# Minibinder interface with a Halomonas Rop-like protein

Target, the Rop-like protein (possibly a single domain of it): MRHEKLSNIAQGISGITKIIQEDLRRDADANAQPFINQYHLGCLMSAIEELASQADEMAEEMAEEKEGVSCR

Starting minibinder, 76 residues: NNLVKLIKIRQKLAKVRLKVLKFKGSKKGKKKVIKILEALDDAADTAEQGDDEEALEEAEKLLDEIEEILEEIEEQ

Predicted structure:
């Protein structure tokens, strides 16, 4: 369950970052217009930040469980 | 946990990509960073698909290189 949620979060962030990378590649060509405006880029970054925060919380919970098992 | 490390790497990638988009300096410097970002993205994909710790370590090394380059660019 938690591993499955982490996998879903990772895939969501991967998809978002690949969209941003495509926009960056187009900007570097100088002949292309970015297809994502600044407002949407802000929205995507906020979503990534929230997803990463959720992953950090899950990682802390998992680390406490692993540390308890490993140290005990 | 490899998935958590991957998530943080991709978050840092997104932040780096935004900094590169806002960067008004040398186009050659931009393209160099973009090339490294593409290699890093490939390494992260490999680590995620195979749960490969070696690919994850490669991605972390590339991220460190990019952060160093970005710090140098921002100081200029």
């Amino acid at each position: 369950m938690r591993h499955e949620k982490l996998s879903n979060i990772a895939q969501g962030i991967s998809g978002i970052t690949k969209i941003i990378q495509e926009d960056l590649r187009r900007d570097a060509d100088a002949n292309a217009q970015p297809f994502i405006n600044q407002y949407h880029l802000g929205c995507l970054m906020s979503a990534i930040e929230e997803l990463a925060s959720q992953a950090d919380e899950m990682a802390e919970e998992m680390a406490e469980e692993k540390e308890g098992v490993s140290c005990r | 946990n490899n998935l958590v490390k991957l998530i943080k790497i991709r978050q840092k990638l997104a932040k780096v990509r935004l900094k590169v988009l806002k960067f008004k300096g040398s186009k050659k410097g931009k393209k160099k960073v973009i090339k490294i970002l593409e290699a890093l993205d490939d390494a992260a994909d490999t680590a995620e698909q195979g749960d490969d710790e070696e690919a994850l370590e490669e991605a972390e090394k590339l991220l460190d290189e990019i952060e160093e380059i970005l710090e140098e660019i921002e100081e200029q």

The site is mostly helical. Binder helix 1 lies along a hydrophobic strip that includes target L6, I13, L24, L41, M45 and I48, while helix 2 forms salt bridges with target K18 and D27.

All structures and binding effects here are computed; none is measured in a laboratory. Each step mutates the template, meaning the best design so far, and is compared with it.

## The ends of helix 1 and the helix 2 flank

Step 1, L21R, is predicted to bind far worse. Binder L21 rests against target L24, D27 and L41, and with arginine there the complex cannot be placed reliably. Losing the leucine's hydrophobic fit may be the cost in this background.

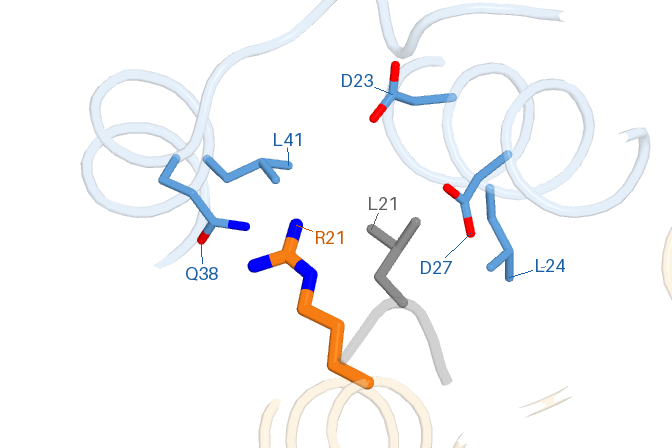
L21R overlaid on the earlier pose, with the old side chain gray, the new one orange and target D23, L24, D27, Q38 and L41 blue. Dashes in these pictures mark polar contacts in a single prediction; a bond that most other predictions lack is treated as absent in the text.

With L3Y+K15M in step 2, computed binding goes down. On helix 1, L3 sits against target L6 and S7, while K15 only grazes target M45. Tyrosine may be too bulky, but the pose is uncertain and neither mutation is tested alone.

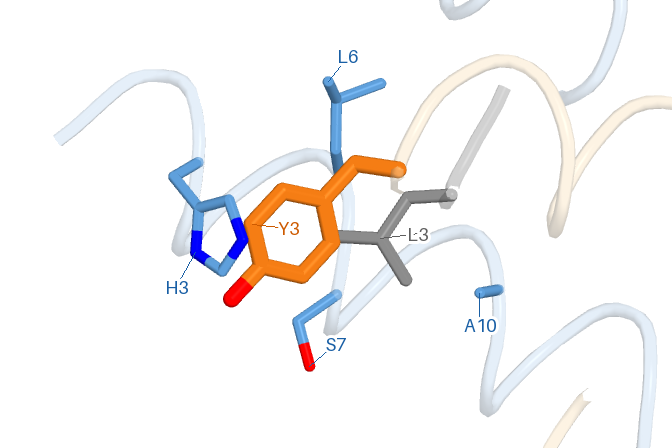
L3Y overlaid on the earlier pose, near target H3, L6, S7 and A10.

Step 3 makes E38R, and computed binding falls sharply. Binder E38, on helix 2, lies just within reach of target Q21 and R25. The variant has no dependable pose, though repulsion between the new arginine and target R25 is a plausible cause.

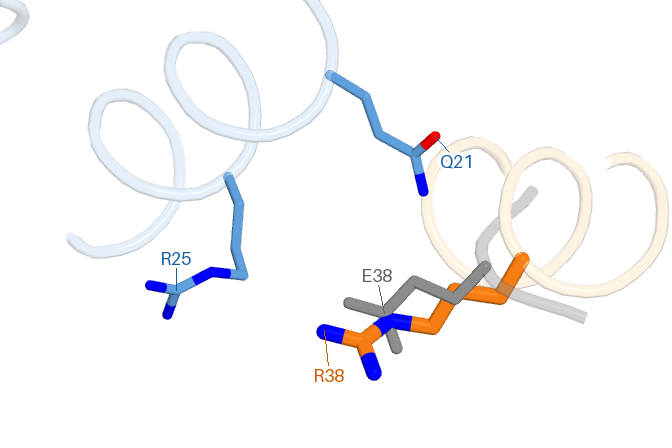
E38R with target Q21 and R25.

D45F+E48P, step 4, is predicted to bind much worse. Phenylalanine cannot keep binder D45's salt bridge to target K18, and proline may distort helix 2 where E48 skims target A10, Q11 and S14. No reliable pose emerges, and the starting design remains the template.

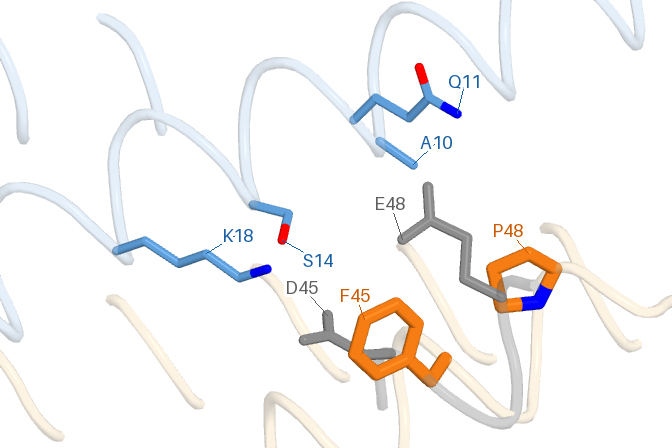
D45F+E48P with target A10, Q11, S14 and K18.

## Around target T17 and Q21

Step 5, Q11K+R17I, is predicted to bind better and becomes the template. On helix 1, K11 keeps the glutamine's contacts with target I48 and A52. Binder I17 gives up the arginine's hydrogen bonds to target Q21 and the T17 backbone but stays against I20, Q21 and L24, a partly hydrophobic patch that may suit an uncharged side chain. Elsewhere, the backbone of binder L37 gains a hydrogen bond to target Q21, and binder R10 loses its bond to target S14. Either mutation, or both, could account for the gain.

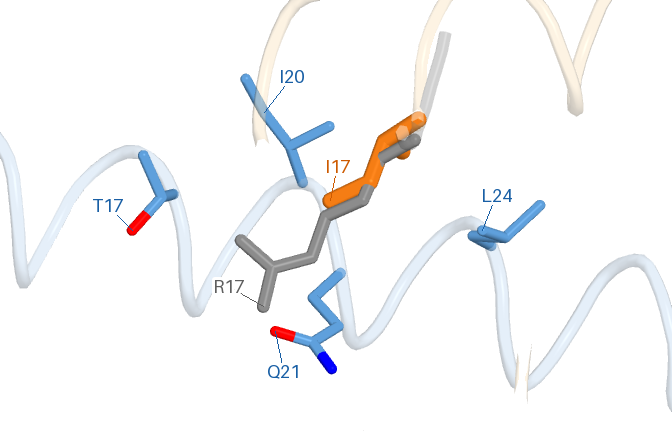
R17I with target T17, I20, Q21 and L24.

In step 6, K30Y+L37N lowers computed binding. Helix 2 loses both the K30 salt bridge to target D27 and the L37 backbone hydrogen bond to target Q21. Neither new residue holds a lasting contact and the binder sits differently, suggesting that the old residues help position it.

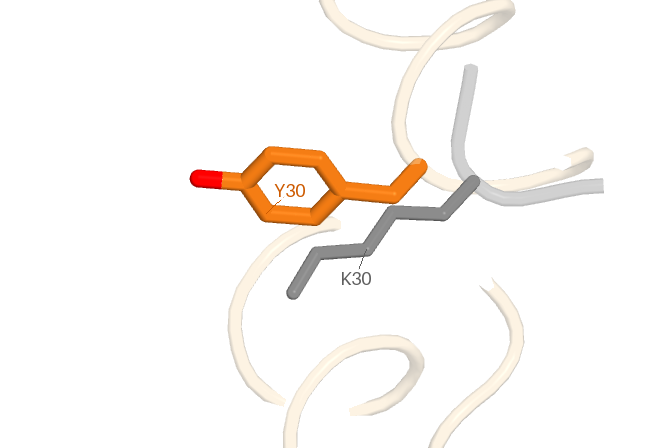
K30Y, with the old binder overlaid on the new pose.

L13Y in step 7 is predicted to bind worse. Binder L13, on helix 1, only brushes target T17 and Q21. Tyrosine settles against T17, and binder R10 no longer lies close to the similarly charged target K18. Both changes look helpful, so the contacts do not explain the decline.

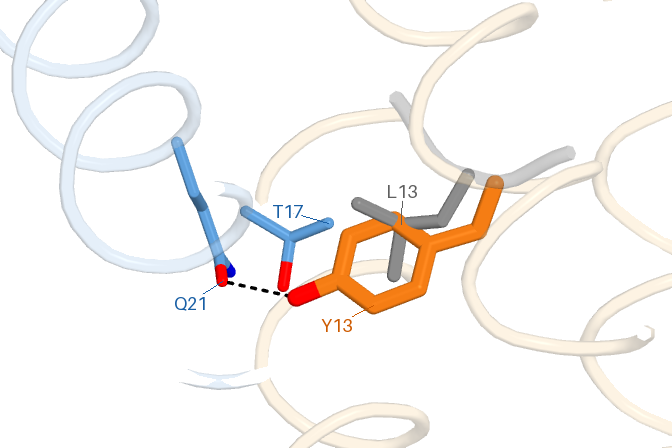
L13Y with target T17 and Q21.

## The L41 and M45 patch and the neighboring target loop

Step 8, L18R+L21S, leaves computed binding about level, and the template stays. Binder R18 lies on target L41 and M45 as the leucine does, probably through its aliphatic stem. Binder S21 trades contact with target L24, D27 and L41 for a hydrogen bond to Q38.

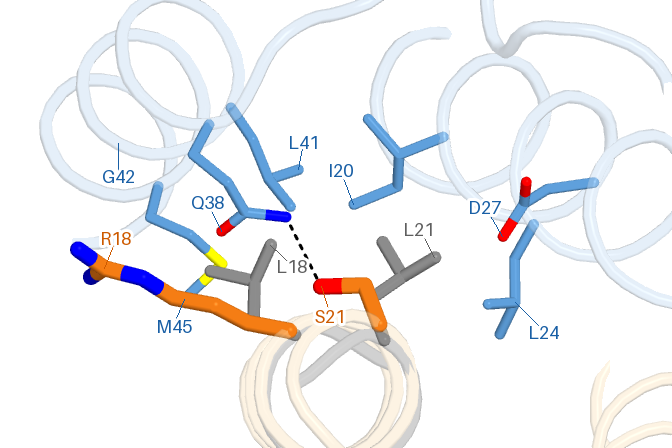
L18R+L21S with target L24, D27, Q38, L41 and M45.

Step 9 repeats L21R, which is now predicted to bind better and is carried forward. Binder R21 keeps the leucine's contacts with target L24, D27 and L41 and adds salt bridges to D23 and D27. It also reaches the target loop, touching P34 and hydrogen bonding to the I36 backbone. Binder L13 and K31 settle against target T17 and A28, respectively, while binder R10 leaves target I13.

Only Q11K+R17I separates this variant from that of step 1. Perhaps removing the arginine one helical turn away frees space or eases repulsion for R21.

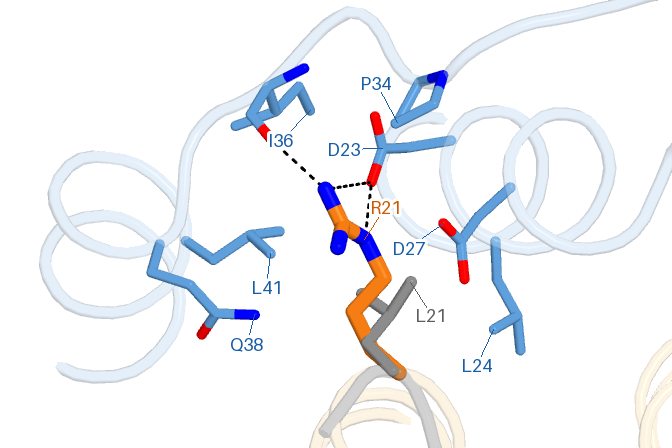
L21R with target D23, L24, D27, P34, I36 and L41.

After K15E in step 10, computed binding is essentially unchanged, and the mutation is not kept. Both side chains lean on target M45, although glutamate brings its charge near target E49. The contact seems to rely on the carbon stem more than on the charged tip.

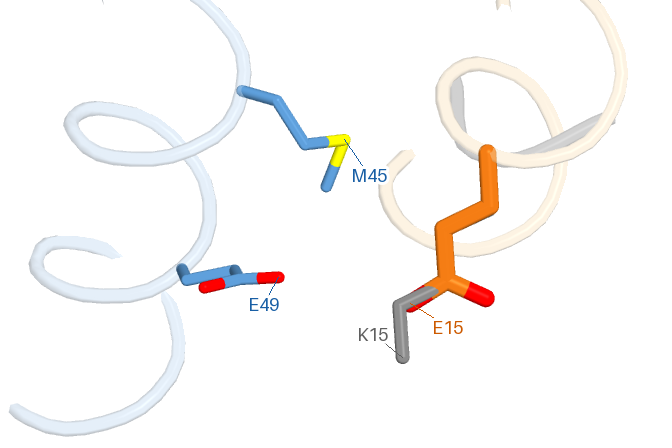
K15E with target M45 and E49.

Step 11, L18F+D45S, is predicted to bind about as well as the template, which stays. Binder F18 meets target L41 and G42 instead of M45, and binder S45 replaces the salt bridge to target K18 with a hydrogen bond. Binder R10 gains contact with target I13 and a hydrogen bond to T17, as binder L13 leaves T17. These gains and losses may cancel.

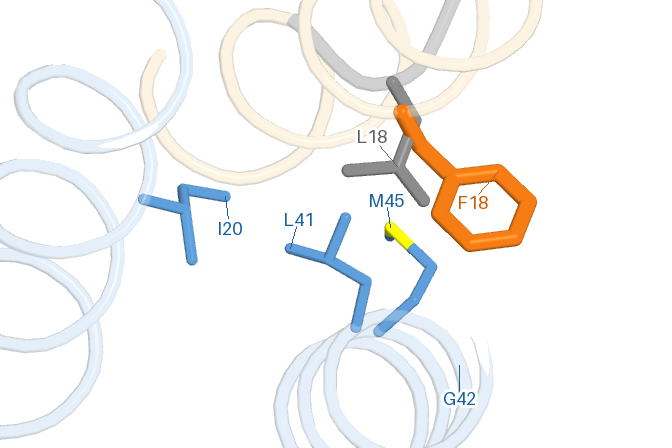
L18F with target I20, L41, G42 and M45.

## The middle of helix 1

With L13A+I17Q in step 12, computed binding goes up, and the variant becomes the template. Binder A13 loses the leucine's contact with target T17. Binder Q17 stays against target I20 and L24 while hydrogen bonding to Q21 and the T17 backbone. Glutamine thus recovers the original arginine's bonds without its charge, a possible source of the gain, although A13 may contribute.

Nearby, binder R10 returns to target I13, binder K22 meets target Q38, and the backbone hydrogen bond to target Q21 passes from binder L37 to I34.

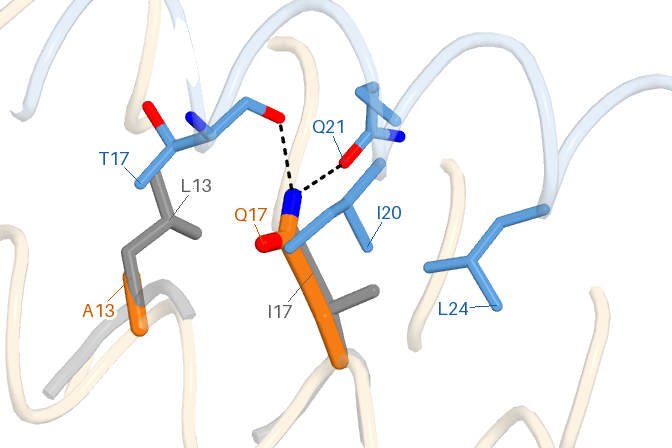
L13A+I17Q with target T17, I20, Q21 and L24.

## Target D23, D27 and the rim of the site

Step 13, R10Y+R21A, sends computed binding far down. Binder Y10 keeps contact with target I13 and the hydrogen bond to S14, but touches T17 without bonding to it. Binder A21 makes only a backbone hydrogen bond to target Q38, giving up the D23 salt bridge and the contacts with L24, D27, L41 and the loop. Binder Q17 gains packing with target T17, and binder I7 leaves target I13. Shortening R21 looks like the larger cost, but is not tested alone.

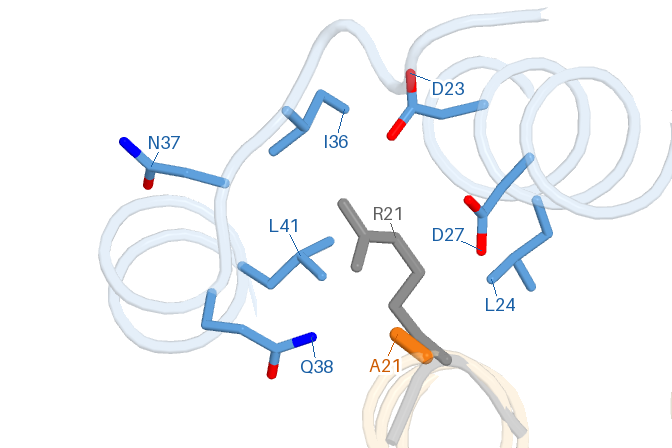
R21A with target D23, L24, D27, I36, Q38 and L41.

K31I+E48D in step 14 makes no clear difference to computed binding and is set aside. On helix 2, either residue at 31 only grazes target A28, and the shorter D48 loses the glutamate's faint contact with target A10, Q11 and S14. Both positions appear peripheral.

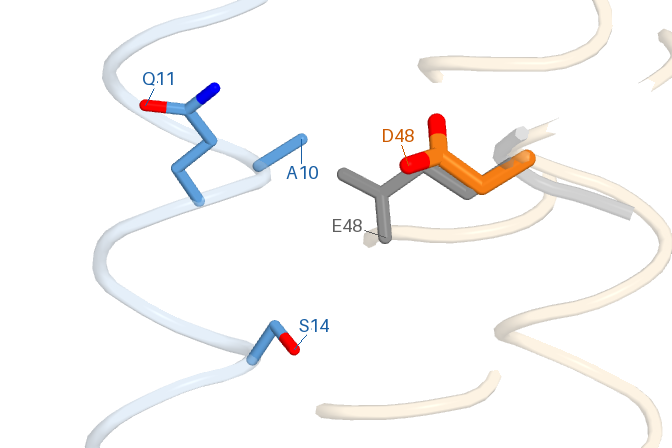
E48D with target A10, Q11 and S14.

Step 15, R21S+L37Q, is predicted to bind far worse. Serine lacks the length and charge with which binder R21 engages target D23 and the loop. Binder L37 has only marginal contact with target Q21 and L24, but may support the binder's own fold. Without a trustworthy pose, both explanations are tentative.

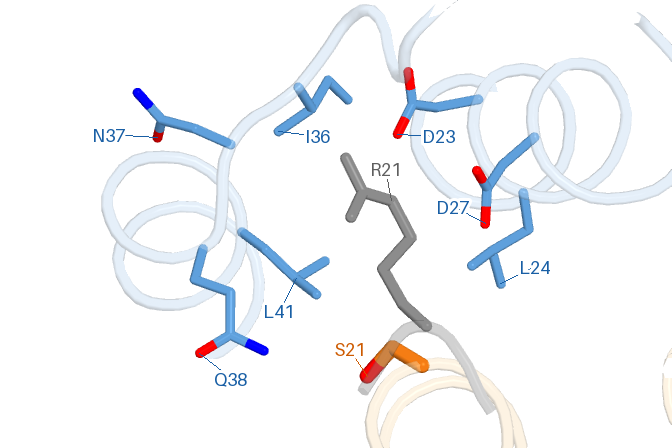
R21S with target D23, L24, D27, I36, Q38 and L41.

With L18Y in step 16, computed binding holds about steady, so the template keeps leucine. Tyrosine covers the same target residues, L41 and M45, and its ring and hydroxyl bring no apparent benefit.

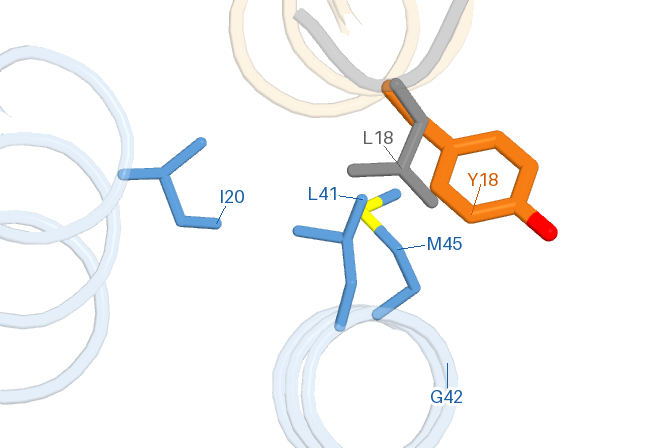
L18Y with target I20, L41, G42 and M45.

Step 17 makes R21I+K30H, and computed binding drops steeply. Binder I21 still touches target L24 and L41 but loses the D23 salt bridge and the loop, while binder H30 loses the salt bridge to target D27. Binder A14 gains contact with target I48, and binder K22 leaves target Q38. Hydrophobic contact apparently cannot replace the charge pairing here, though each mutation's share is unknown.

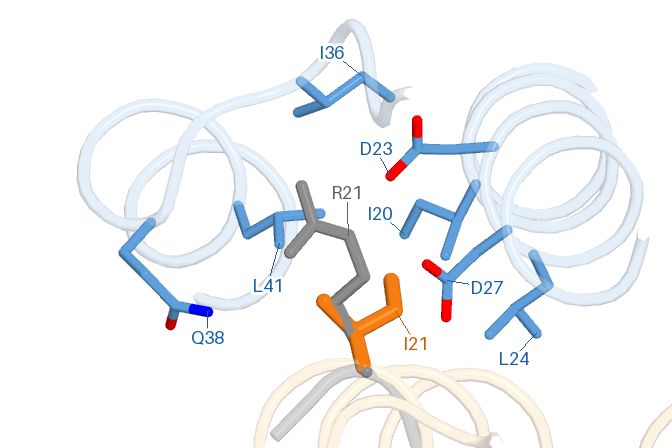
R21I with target D23, L24, D27, I36 and L41.

## The whole interface

The best design is the template from step 12. It carries Q11K+L13A+R17Q+L21R and is predicted to bind far better than the start, with a confidently modelled interface.

Final sequence: NNLVKLIKIRKKAAKVQLKVRKFKGSKKGKKKVIKILEALDDAADTAEQGDDEEALEEAEKLLDEIEEILEEIEEQ

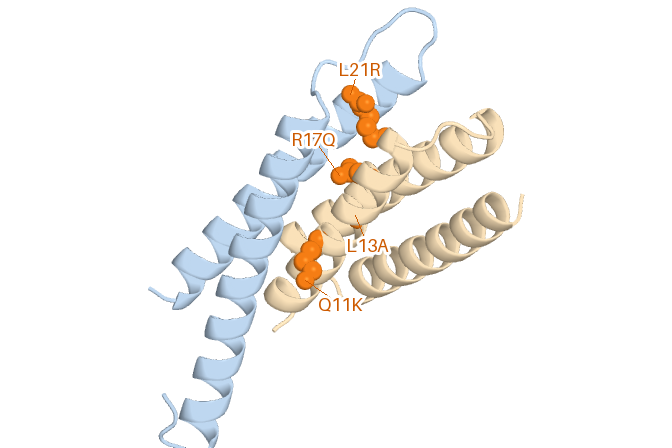
The final complex, with the target pale blue, the binder pale orange and side chains that differ from the start as orange spheres.

The predictions favor a binder that covers the target's hydrophobic strip and pairs with the polar groups beside it. Binder L3, V4, I7, A14, L18, V20 and I34 supply the nonpolar surface, helped by the stems of K11 and K15. Position 17 does best with glutamine, tested alongside A13, which offers neutral hydrogen bonding to target T17 and Q21. Position 21 favors a long, positive arginine reaching target D23 and the loop, but this benefit appears only after binder Q11 and R17 are replaced.

Around the edge, the favored design pairs binder K8 and K30 with target D56 and D27, binder E38 with target R25, and binder D41 and D45 with target K18. Binder R10 adds hydrogen bonds to target S14 and T17. Binder positions 15, 18 and 31 tolerate the replacements tried.

The predictions argue against arginine at binder 38, tyrosine at 13 and removing R21 once it is established. That last warning comes from paired mutations, as do those against replacing K30 or L37, placing aromatics at 3 or 45, and putting proline in helix 2.